Antibody variants against a bacterial FeoA domain-containing protein

The surface that the antibody covered on this bacterial FeoA domain-containing protein consisted of a loop, the strands beside it and, at one edge, part of a helix. It offered charged and polar groups next to a small nonpolar patch. All structures and outcomes described here were computed, and none was measured.

Target sequence: MPLTKLETGGKARIAELSGERRYLSRITSIGLNVGCEIEMMQNVKSCPLLVYGRDTMIALNRAESDHILVEVL

Starting antibody Fv, heavy and light variable domains: VH: QVQLVQSGAEVKKPGSSVKVSCKASGYTSDNNLIHWVRQAPGQGLEWMGIIDISDGDTYYNQRFKGRVTITADESTSTAYMELSSLRSEDTAVYYCARGDDDITALPYWGQGTLVTVSS VL: DIVMTQTPLSLSVTPGQPASISCRSSQSVMYDEGTDLLHWYLQKPGQSPQLLIYKASNRASGVPDRFSGSGSGTDFTLKISRVEAEDVGVYYCMQGGLAPRTFGQGTKLEIK

Modelled complex:
């Protein structure tokens, strides 16, 4: 499912990354690769997504994050 | 041109509720979010919550815990904010504002609705 | 909640002189890639707030270039290079990164 559908407090694993190459390069460079486990810390419309993964807090653009597919754990 | 037109001023008794409307017109984007912000006389701005007019999805500031209800009527592009169990400190101008997908700022504001709560 | 602290809370300025308003957040409002979700508003007497600056340094449409914004992370500044009579009102910073959205206390600007 798209990352934008993961509720606050949800845990998931990144299954697929797609979309614009510049965005994908930035996402993978901060450690959000396929297989990475994450926790959704905040998912509120009008705000960036706030996720915790690889021992770091990451703010993600909502529009681009529709292209990050996750498997709920 | 984007417009947000709010309902008129209201005078209420403590313990009652008030429902303010906000009709959006003009420019529409995929972002149909309406924010509610209030301002007590001589005071600053306080964010109350949001609604997505397209699906009714909401988020509330916990400070209003169970007293605020935000609803929408997509067919009229209108959002409503209802505040219950009114107290004198709820006397304020209530604004609606429209967000934008790309900047998280609030570029469009309604004219404000004065709600006066007096005993 | 992110606390936004403005200084000064009141400012009296001679026309034509510069003005500077500070906004500090209790935690970073930096979006991924170094974008700060910090916005500035002016509320003129009797009016609704109007957007002046978005994302720390970008002027909103129709805003004169005497207004500028700067800063990053937790410390932000709004500058008016030459204050004019129509600049009277209350200035607010707002963070757009976390819910609830939060505003600074406001800075009232008056003409001396």
């Amino acid at each position: 499912m798209p990352l934008t559908k993961l509720e606050t407090g949800g845990k998931a694993r990144i299954a697929e990354l797609s979309g614009e190459r510049r965005y994908l390069s930035r996402i993978t460079s901060i450690g959000l690769n396929v297989g990475c486990e994450i926790e959704m810390m905040q998912n509120v419309k009008s705000c960036p997504l706030l996720v915790y993964g690889r021992d770091t807090m990451i703010a993600l653009n909502r529009a681009e994050s529709d292209h990050i597919l996750v498997e709920v754990l | 041109q984007v417009q947000l037109v709010q309902s008129g001023a209201e005078v209420k008794k403590p313990g009652s509720s008030v429902k303010v409307s906000c009709k959006a017109s003009g420019y529409t984007s995929d972002n149909n979010l309406i924010h509610w912000v209030r301002q007590a006389p001589g005071q600053g701005l306080e964010w109350m919550g949001i609604i997505d007019i397209s699906d009714g999805d909401t988020y509330y500031n916990q400070r209003f815990k169970g007293r605020v209800t935000i609803t929408a009527d997509e067919s009229t592009s209108t959002a409503y904010m209802e505040l219950s169990s009114l107290r004198s400190e709820d006397t304020a101008v209530y604004y609606c504002a429209r967000g934008d997908d790309d900047i998280t700022a609030l570029p469009y504001w309604g004219q404000g609705t004065l709600v006066t709560v007096s005993s | 909640d992110i606390v936004m602290t403005q200084t000064p809370l009141s400012l009296s300025v001679t026309p034509g002189q510069p003005a500077s308003i500070s906004c500090r957040s209790s935690q970073s409002v930096m979006y991924d890639e170094g974008t700060d979700l910090l916005h500035w508003y002016l509320q003129k007497p009797g009016q609704s707030p109007q957007l002046l600056i978005y994302k720390a340094s970008n002027r909103a449409s129709g805003v004169p270039d005497r207004f500028s914004g700067s800063g990053s992370g937790t410390d932000f500044t709004l500058k008016i290079s030459r204050v004019e009579a129509e600049d009277v009102g209350v200035y607010y910073c707002m963070q757009g990164g976390l819910a609830p959205r939060t505003f600074g206390q406001g800075t009232k600007l008056e003409i001396k």

Residues were numbered sequentially along each chain, not by an antibody convention. In the starting model, the heavy chain surrounded target Lys45 with Asp52, Asp55, Asp57, Leu33 and Ile50, and laid Tyr59 against target Val44. The light chain reached Val44, Ser46 and Pro48 in the same target loop, along with target Gln42, Leu60, Asn61 and the helical Arg26. Each variant was made from and compared with the parent sequence, meaning the highest-ranked design up to that point.

(1) The first variant changed heavy threonine 104 to alanine and light arginine 101 to tyrosine. The threonine had only grazed target Ser46, whereas the arginine had hydrogen-bonded to its backbone and side chain. The pair was disfavored by the calculation, and no reliable arrangement of the complex emerged. Loss of the arginine's hydrogen bonds was a plausible cause, although the mutations were not tested separately.

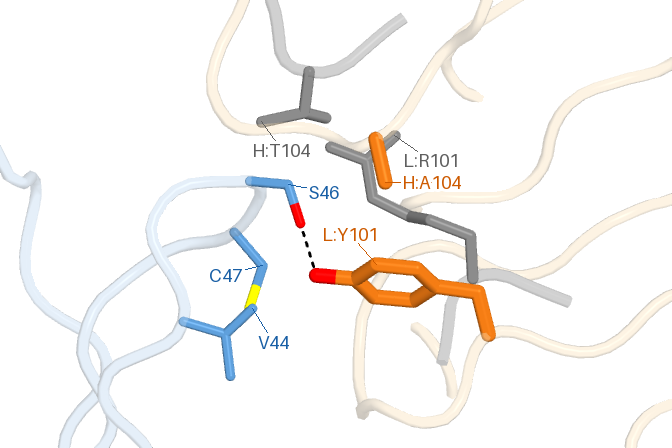
Light arginine 101 to tyrosine and heavy threonine 104 to alanine, with old side chains in gray, new ones in orange, and target Val44, Ser46 and Cys47 in blue. In every panel, a dashed line is a polar contact in that particular model; the text goes by what most predictions agree on, which may be fewer bonds.

(2) Heavy aspartate 52, which lay against target Lys45 and formed a salt bridge with it, was mutated to tryptophan. This was expected to reduce affinity greatly. The antibody could no longer be placed with confidence, probably because a bulky, neutral ring had replaced a carboxylate suited to the lysine's positive charge.

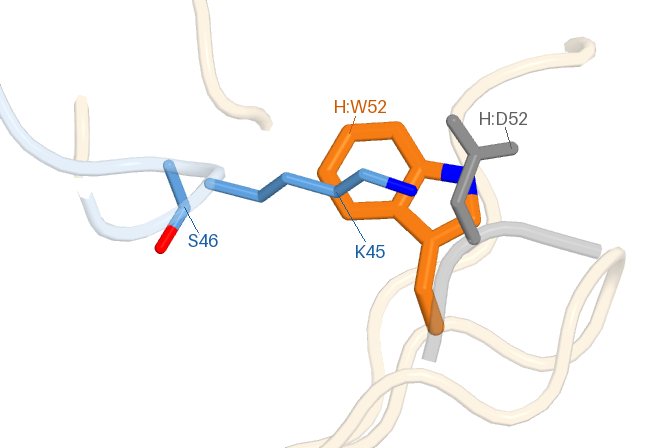
Heavy aspartate 52 to tryptophan, beside target Lys45 and Ser46.

(3) Light glycine 97 to lysine was combined with light alanine 99 to tryptophan. Both original residues had hydrogen-bonded to target Gln42 through their backbones, and the alanine had also touched target Val44. The calculation disfavored the variant and left its binding geometry uncertain. Either new side chain may have disturbed the close approach of CDR-L3 to the target, but neither could be blamed individually.

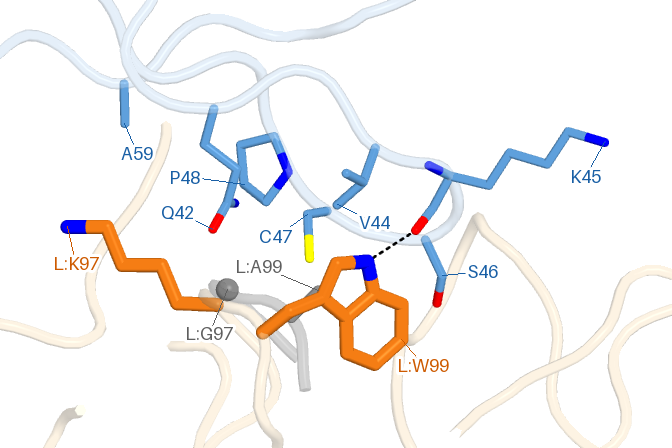
Light alanine 99 to tryptophan and glycine 97 to lysine, with target Gln42, Val44 through Pro48, and Ala59.

(4) Light methionine 30, a CDR-L1 residue with no persistent target contact, was changed to arginine. Predicted affinity was essentially unchanged, and the parent sequence was kept. The arginine also failed to engage the target, so its added charge apparently had no partner there.

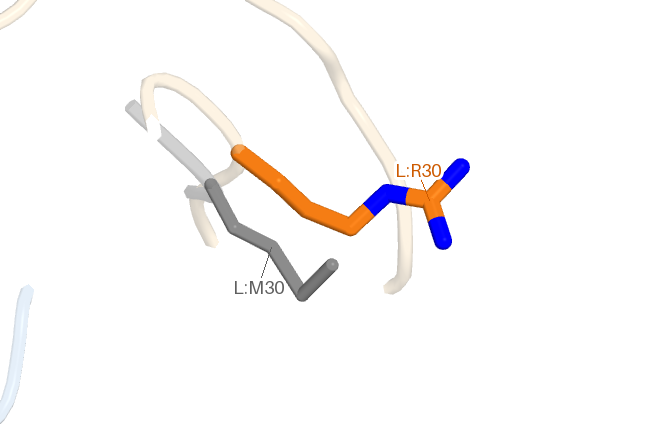
Light methionine 30 to arginine, with no target residue near enough to be drawn.

(5) Heavy aspartate 52 to leucine again replaced a salt-bridge partner of target Lys45. The calculation strongly disfavored it and gave no dependable model of the complex. Because leucine is much closer to aspartate in size than tryptophan is, the two results together pointed to loss of the carboxylate, more than added bulk, as the likely problem.

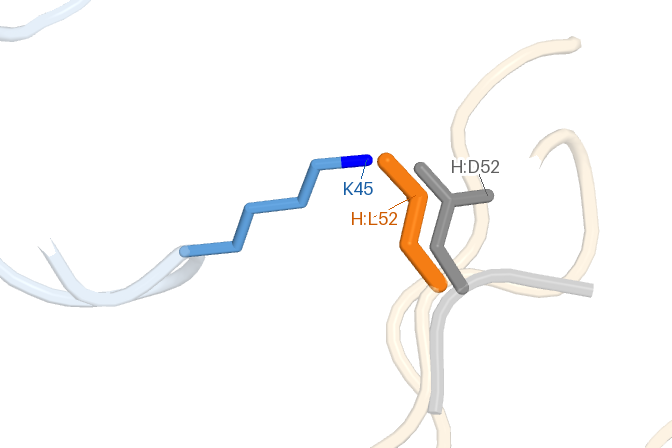
Heavy aspartate 52 to leucine, superimposed on the pose of the parent sequence beside target Lys45.

(6) In CDR-H1, heavy histidine 35 was mutated to leucine. The histidine had made only marginal contact with target Ser46. The mutation was expected to reduce affinity, and the antibody's position became uncertain. So faint a contact did not explain the result; the histidine may instead have supported the neighboring antibody loops.

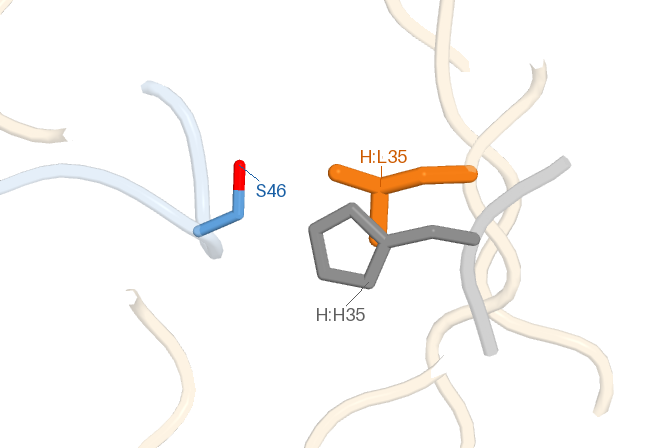
Heavy histidine 35 to leucine, near target Ser46.

(7) This variant paired heavy aspartate 57 to glutamate with light tyrosine 31 to valine. The aspartate had formed a salt bridge with target Lys45, while the tyrosine had rested on target Pro48, Leu60 and Asn61 and hydrogen-bonded to the last of these. The calculation showed no clear preference, and neither mutation was retained. Glutamate preserved the salt bridge, and valine touched target Pro48, Ala59 and Leu60. Light Asp32 gained hydrogen bonds to the backbones of target Ala59 and Asn61, while light Glu33 lost its salt bridge with target Arg26. Gains and losses may have roughly cancelled.

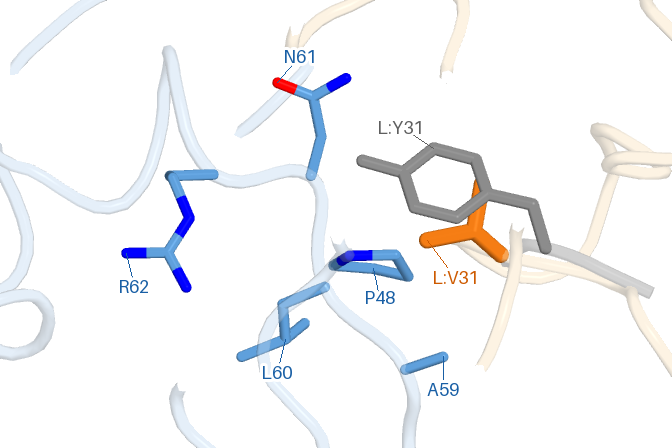
Light tyrosine 31 to valine, with target Pro48, Ala59, Leu60, Asn61 and Arg62.

(8) Light glutamate 33, the salt-bridge partner of target Arg26, was changed to serine. Affinity was expected to stay about the same, so the parent sequence stood. Serine scarcely reached the arginine, but heavy Ile103 now touched target Ser46, and light Asp32 met target Leu60 and formed a backbone hydrogen bond with target Ala59. Either the peripheral salt bridge contributed little or these contacts made up for it.

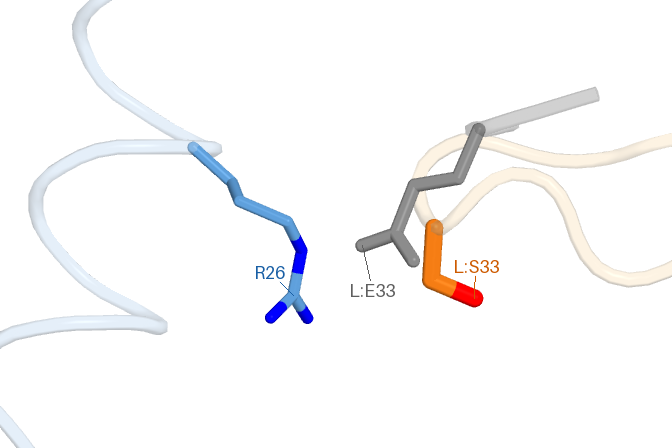
Light glutamate 33 to serine, beside target Arg26.

(9) Light tyrosine 31 to leucine removed the aromatic side chain that had covered target Pro48 and Leu60 and hydrogen-bonded to target Asn61. The mutation was expected to enhance affinity and entered the parent sequence. Leucine sat against target Pro48 and Ala59. Light Asp32 gained a backbone hydrogen bond with that alanine and contact with target Leu60, while the salt bridge from light Glu33 to target Arg26 disappeared. Similar shifts had brought no net benefit in variants 7 and 8, so leucine's own fit to the nonpolar patch was the likelier explanation. The shorter valine may have fitted less well, though its accompanying mutation clouded that comparison.

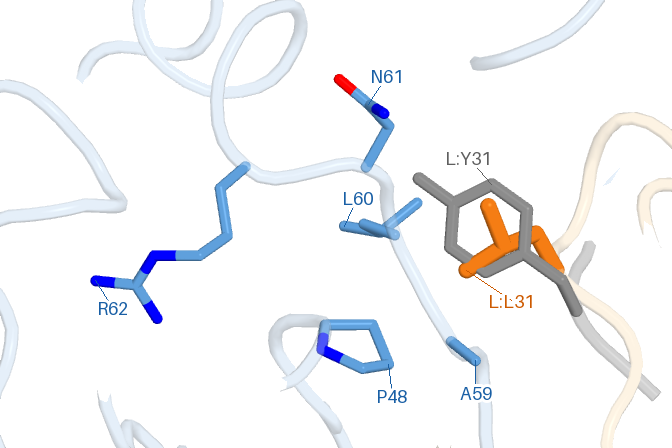
Light tyrosine 31 to leucine, with target Pro48 and Ala59 through Arg62.

(10) Heavy leucine 33 and light arginine 101 were both mutated to phenylalanine. The leucine had lain against target Lys45 and Ser46, and the arginine had touched and hydrogen-bonded to that serine. A large reduction in affinity was predicted, with no trustworthy placement of the antibody. Phenylalanine cannot reproduce the arginine's side-chain hydrogen bonds, which echoed variant 1, but crowding at heavy position 33 could also have contributed.

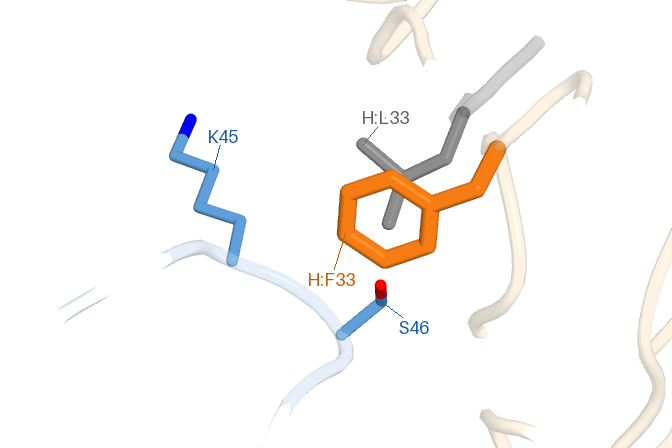
Heavy leucine 33 to phenylalanine, beside target Lys45 and Ser46.

(11) Heavy isoleucine 103 to glutamate was introduced with light glycine 96 to asparagine. The isoleucine had contacted target Ser46, and the glycine had lightly brushed target Ser46, Cys47 and Pro48. The calculation favored the pair, and both were carried forward. Glutamate maintained contact with the serine, asparagine added a hydrogen bond to its backbone, and light Leu31 now also reached target Asn61. The new bond may have secured the target loop more firmly, although the contribution of each mutation remained unresolved.

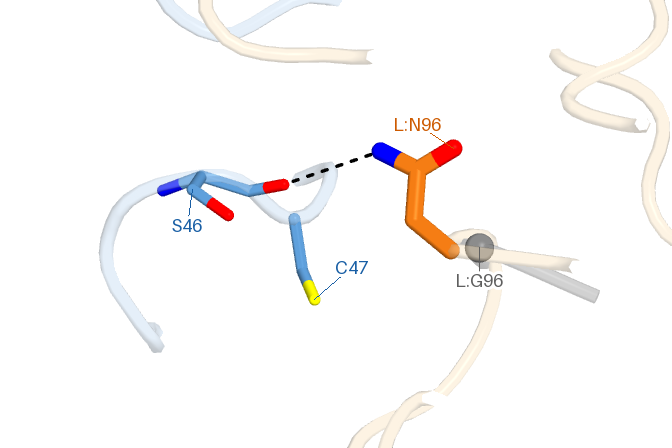
Light glycine 96 to asparagine, with target Ser46 and Cys47.

(12) In the heavy chain, leucine 33 was changed to aspartate and glutamate 103 to lysine. Both had touched target Ser46, and the leucine had also flanked target Lys45. This variant was strongly disfavored by the calculation, and its interface could not be modelled reliably. Aspartate may have removed useful nonpolar contact, or the introduced lysine may have been repelled by target Lys45.

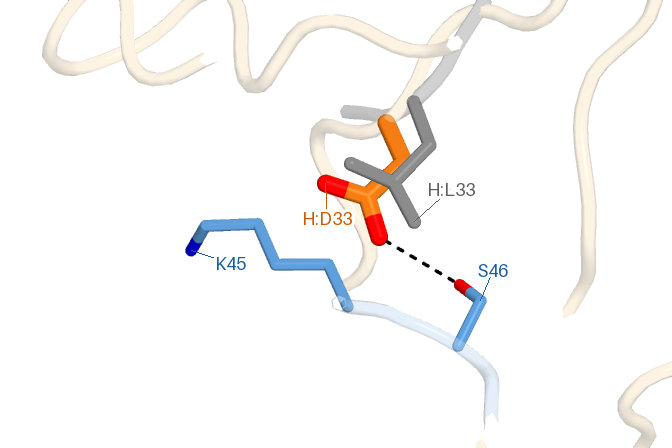
Heavy leucine 33 to aspartate, beside target Lys45 and Ser46.

(13) Light glycine 97, whose backbone hydrogen-bonded to target Gln42, was mutated to phenylalanine. Enhanced affinity was predicted, and the variant became the parent sequence. The backbone bond survived, and the ring settled on target Pro48, Leu50 and Ala59. Light Leu31 exchanged contact with target Asn61 for Leu60, while light Asp32 lost its contact with target Ile30 and its backbone bond to target Ala59. Burial of nonpolar surface probably outweighed those losses. Size alone at this position was therefore unlikely to explain variant 3, which had placed a charged lysine here alongside another mutation.

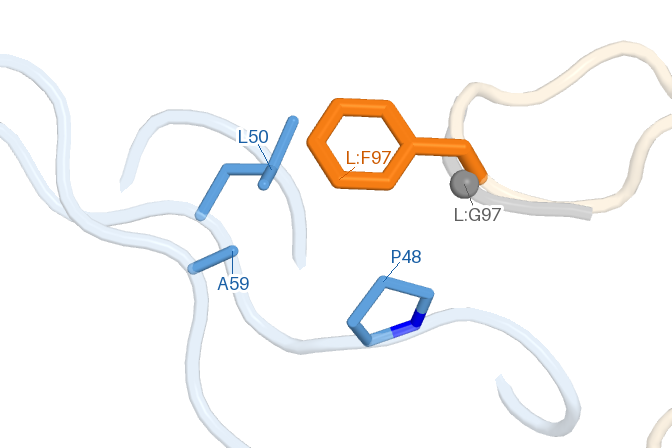
Light glycine 97 to phenylalanine, with target Pro48, Leu50 and Ala59.

(14) Heavy tyrosine 59 to isoleucine altered a residue that rested on target Val44. The change was expected to reduce affinity and was not kept. Isoleucine still touched the valine, but heavy Asp57 no longer lay closely against target Lys45. The aromatic ring may thus have both covered the valine and helped to position the nearby aspartate.

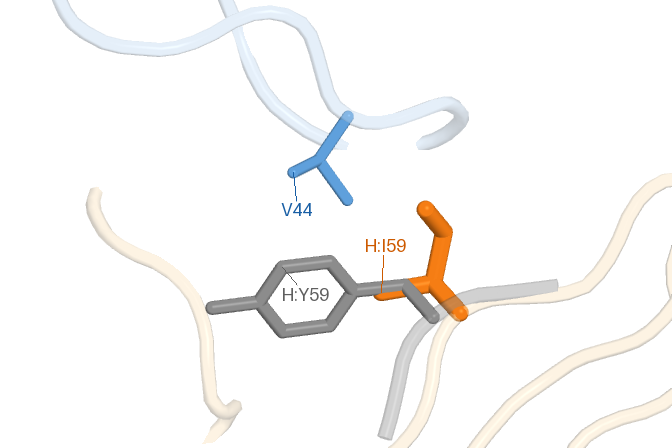
Heavy tyrosine 59 to isoleucine, beside target Val44.

(15) Light glycine 34, which had no lasting contact with the target, was changed to aspartate. The calculation rated the two sequences about equally, and glycine was retained. Aspartate likewise found no consistent partner, suggesting that this part of CDR-L1 lay outside the working interface.

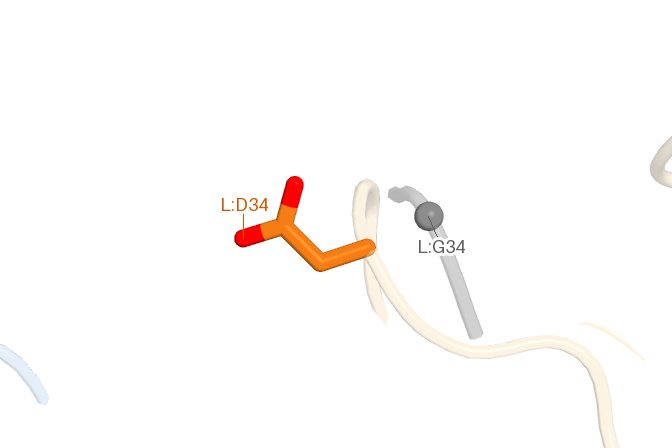
Light glycine 34 to aspartate, with no target residue close enough to be shown.

The best design overall was variant 13, which was expected to have far higher affinity than the starting antibody and had a confidently predicted interface. It carried heavy isoleucine 103 to glutamate and, in the light chain, tyrosine 31 to leucine, glycine 96 to asparagine and glycine 97 to phenylalanine.

Final sequence: VH: QVQLVQSGAEVKKPGSSVKVSCKASGYTSDNNLIHWVRQAPGQGLEWMGIIDISDGDTYYNQRFKGRVTITADESTSTAYMELSSLRSEDTAVYYCARGDDDETALPYWGQGTLVTVSS VL: DIVMTQTPLSLSVTPGQPASISCRSSQSVMLDEGTDLLHWYLQKPGQSPQLLIYKASNRASGVPDRFSGSGSGTDFTLKISRVEAEDVGVYYCMQNFLAPRTFGQGTKLEIK

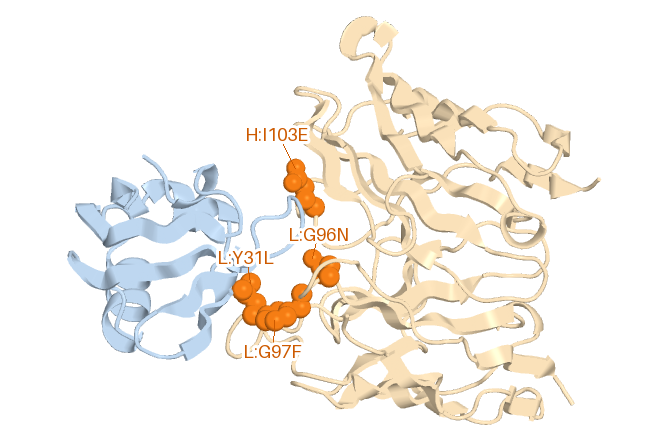
The whole final complex, with the target in pale blue, the antibody in pale orange and side chains that differ from the start as orange spheres.

Taken together, the predictions favored a binder that matched each part of this surface with its own chemistry. Target Lys45 called for acidic side chains at heavy positions 52, 55 and 57, with the clearest evidence for Asp52, and with nonpolar heavy Leu33 alongside. Target Ser46 was best served by hydrogen-bond donors, light Arg101 and Asn96. The patch formed by target Pro48, Leu50, Ala59 and Leu60 suited hydrophobic residues, light Leu31 and Phe97, supported by light Leu37. Over target Val44, tyrosine was preferred to isoleucine at heavy position 59, while the backbones of light residues 97 and 99 held target Gln42.

The calculations argued against hydrophobic replacements for heavy Asp52 and against leucine in place of heavy His35. Less certainly, because the mutations came in pairs, they disfavored aromatic residues at light 101, phenylalanine or aspartate at heavy 33, lysine at heavy 103, and lysine at light 97 together with tryptophan at light 99. Adding charge at light 30 or 34 brought no predicted benefit, and the salt bridge to target Arg26 appeared dispensable.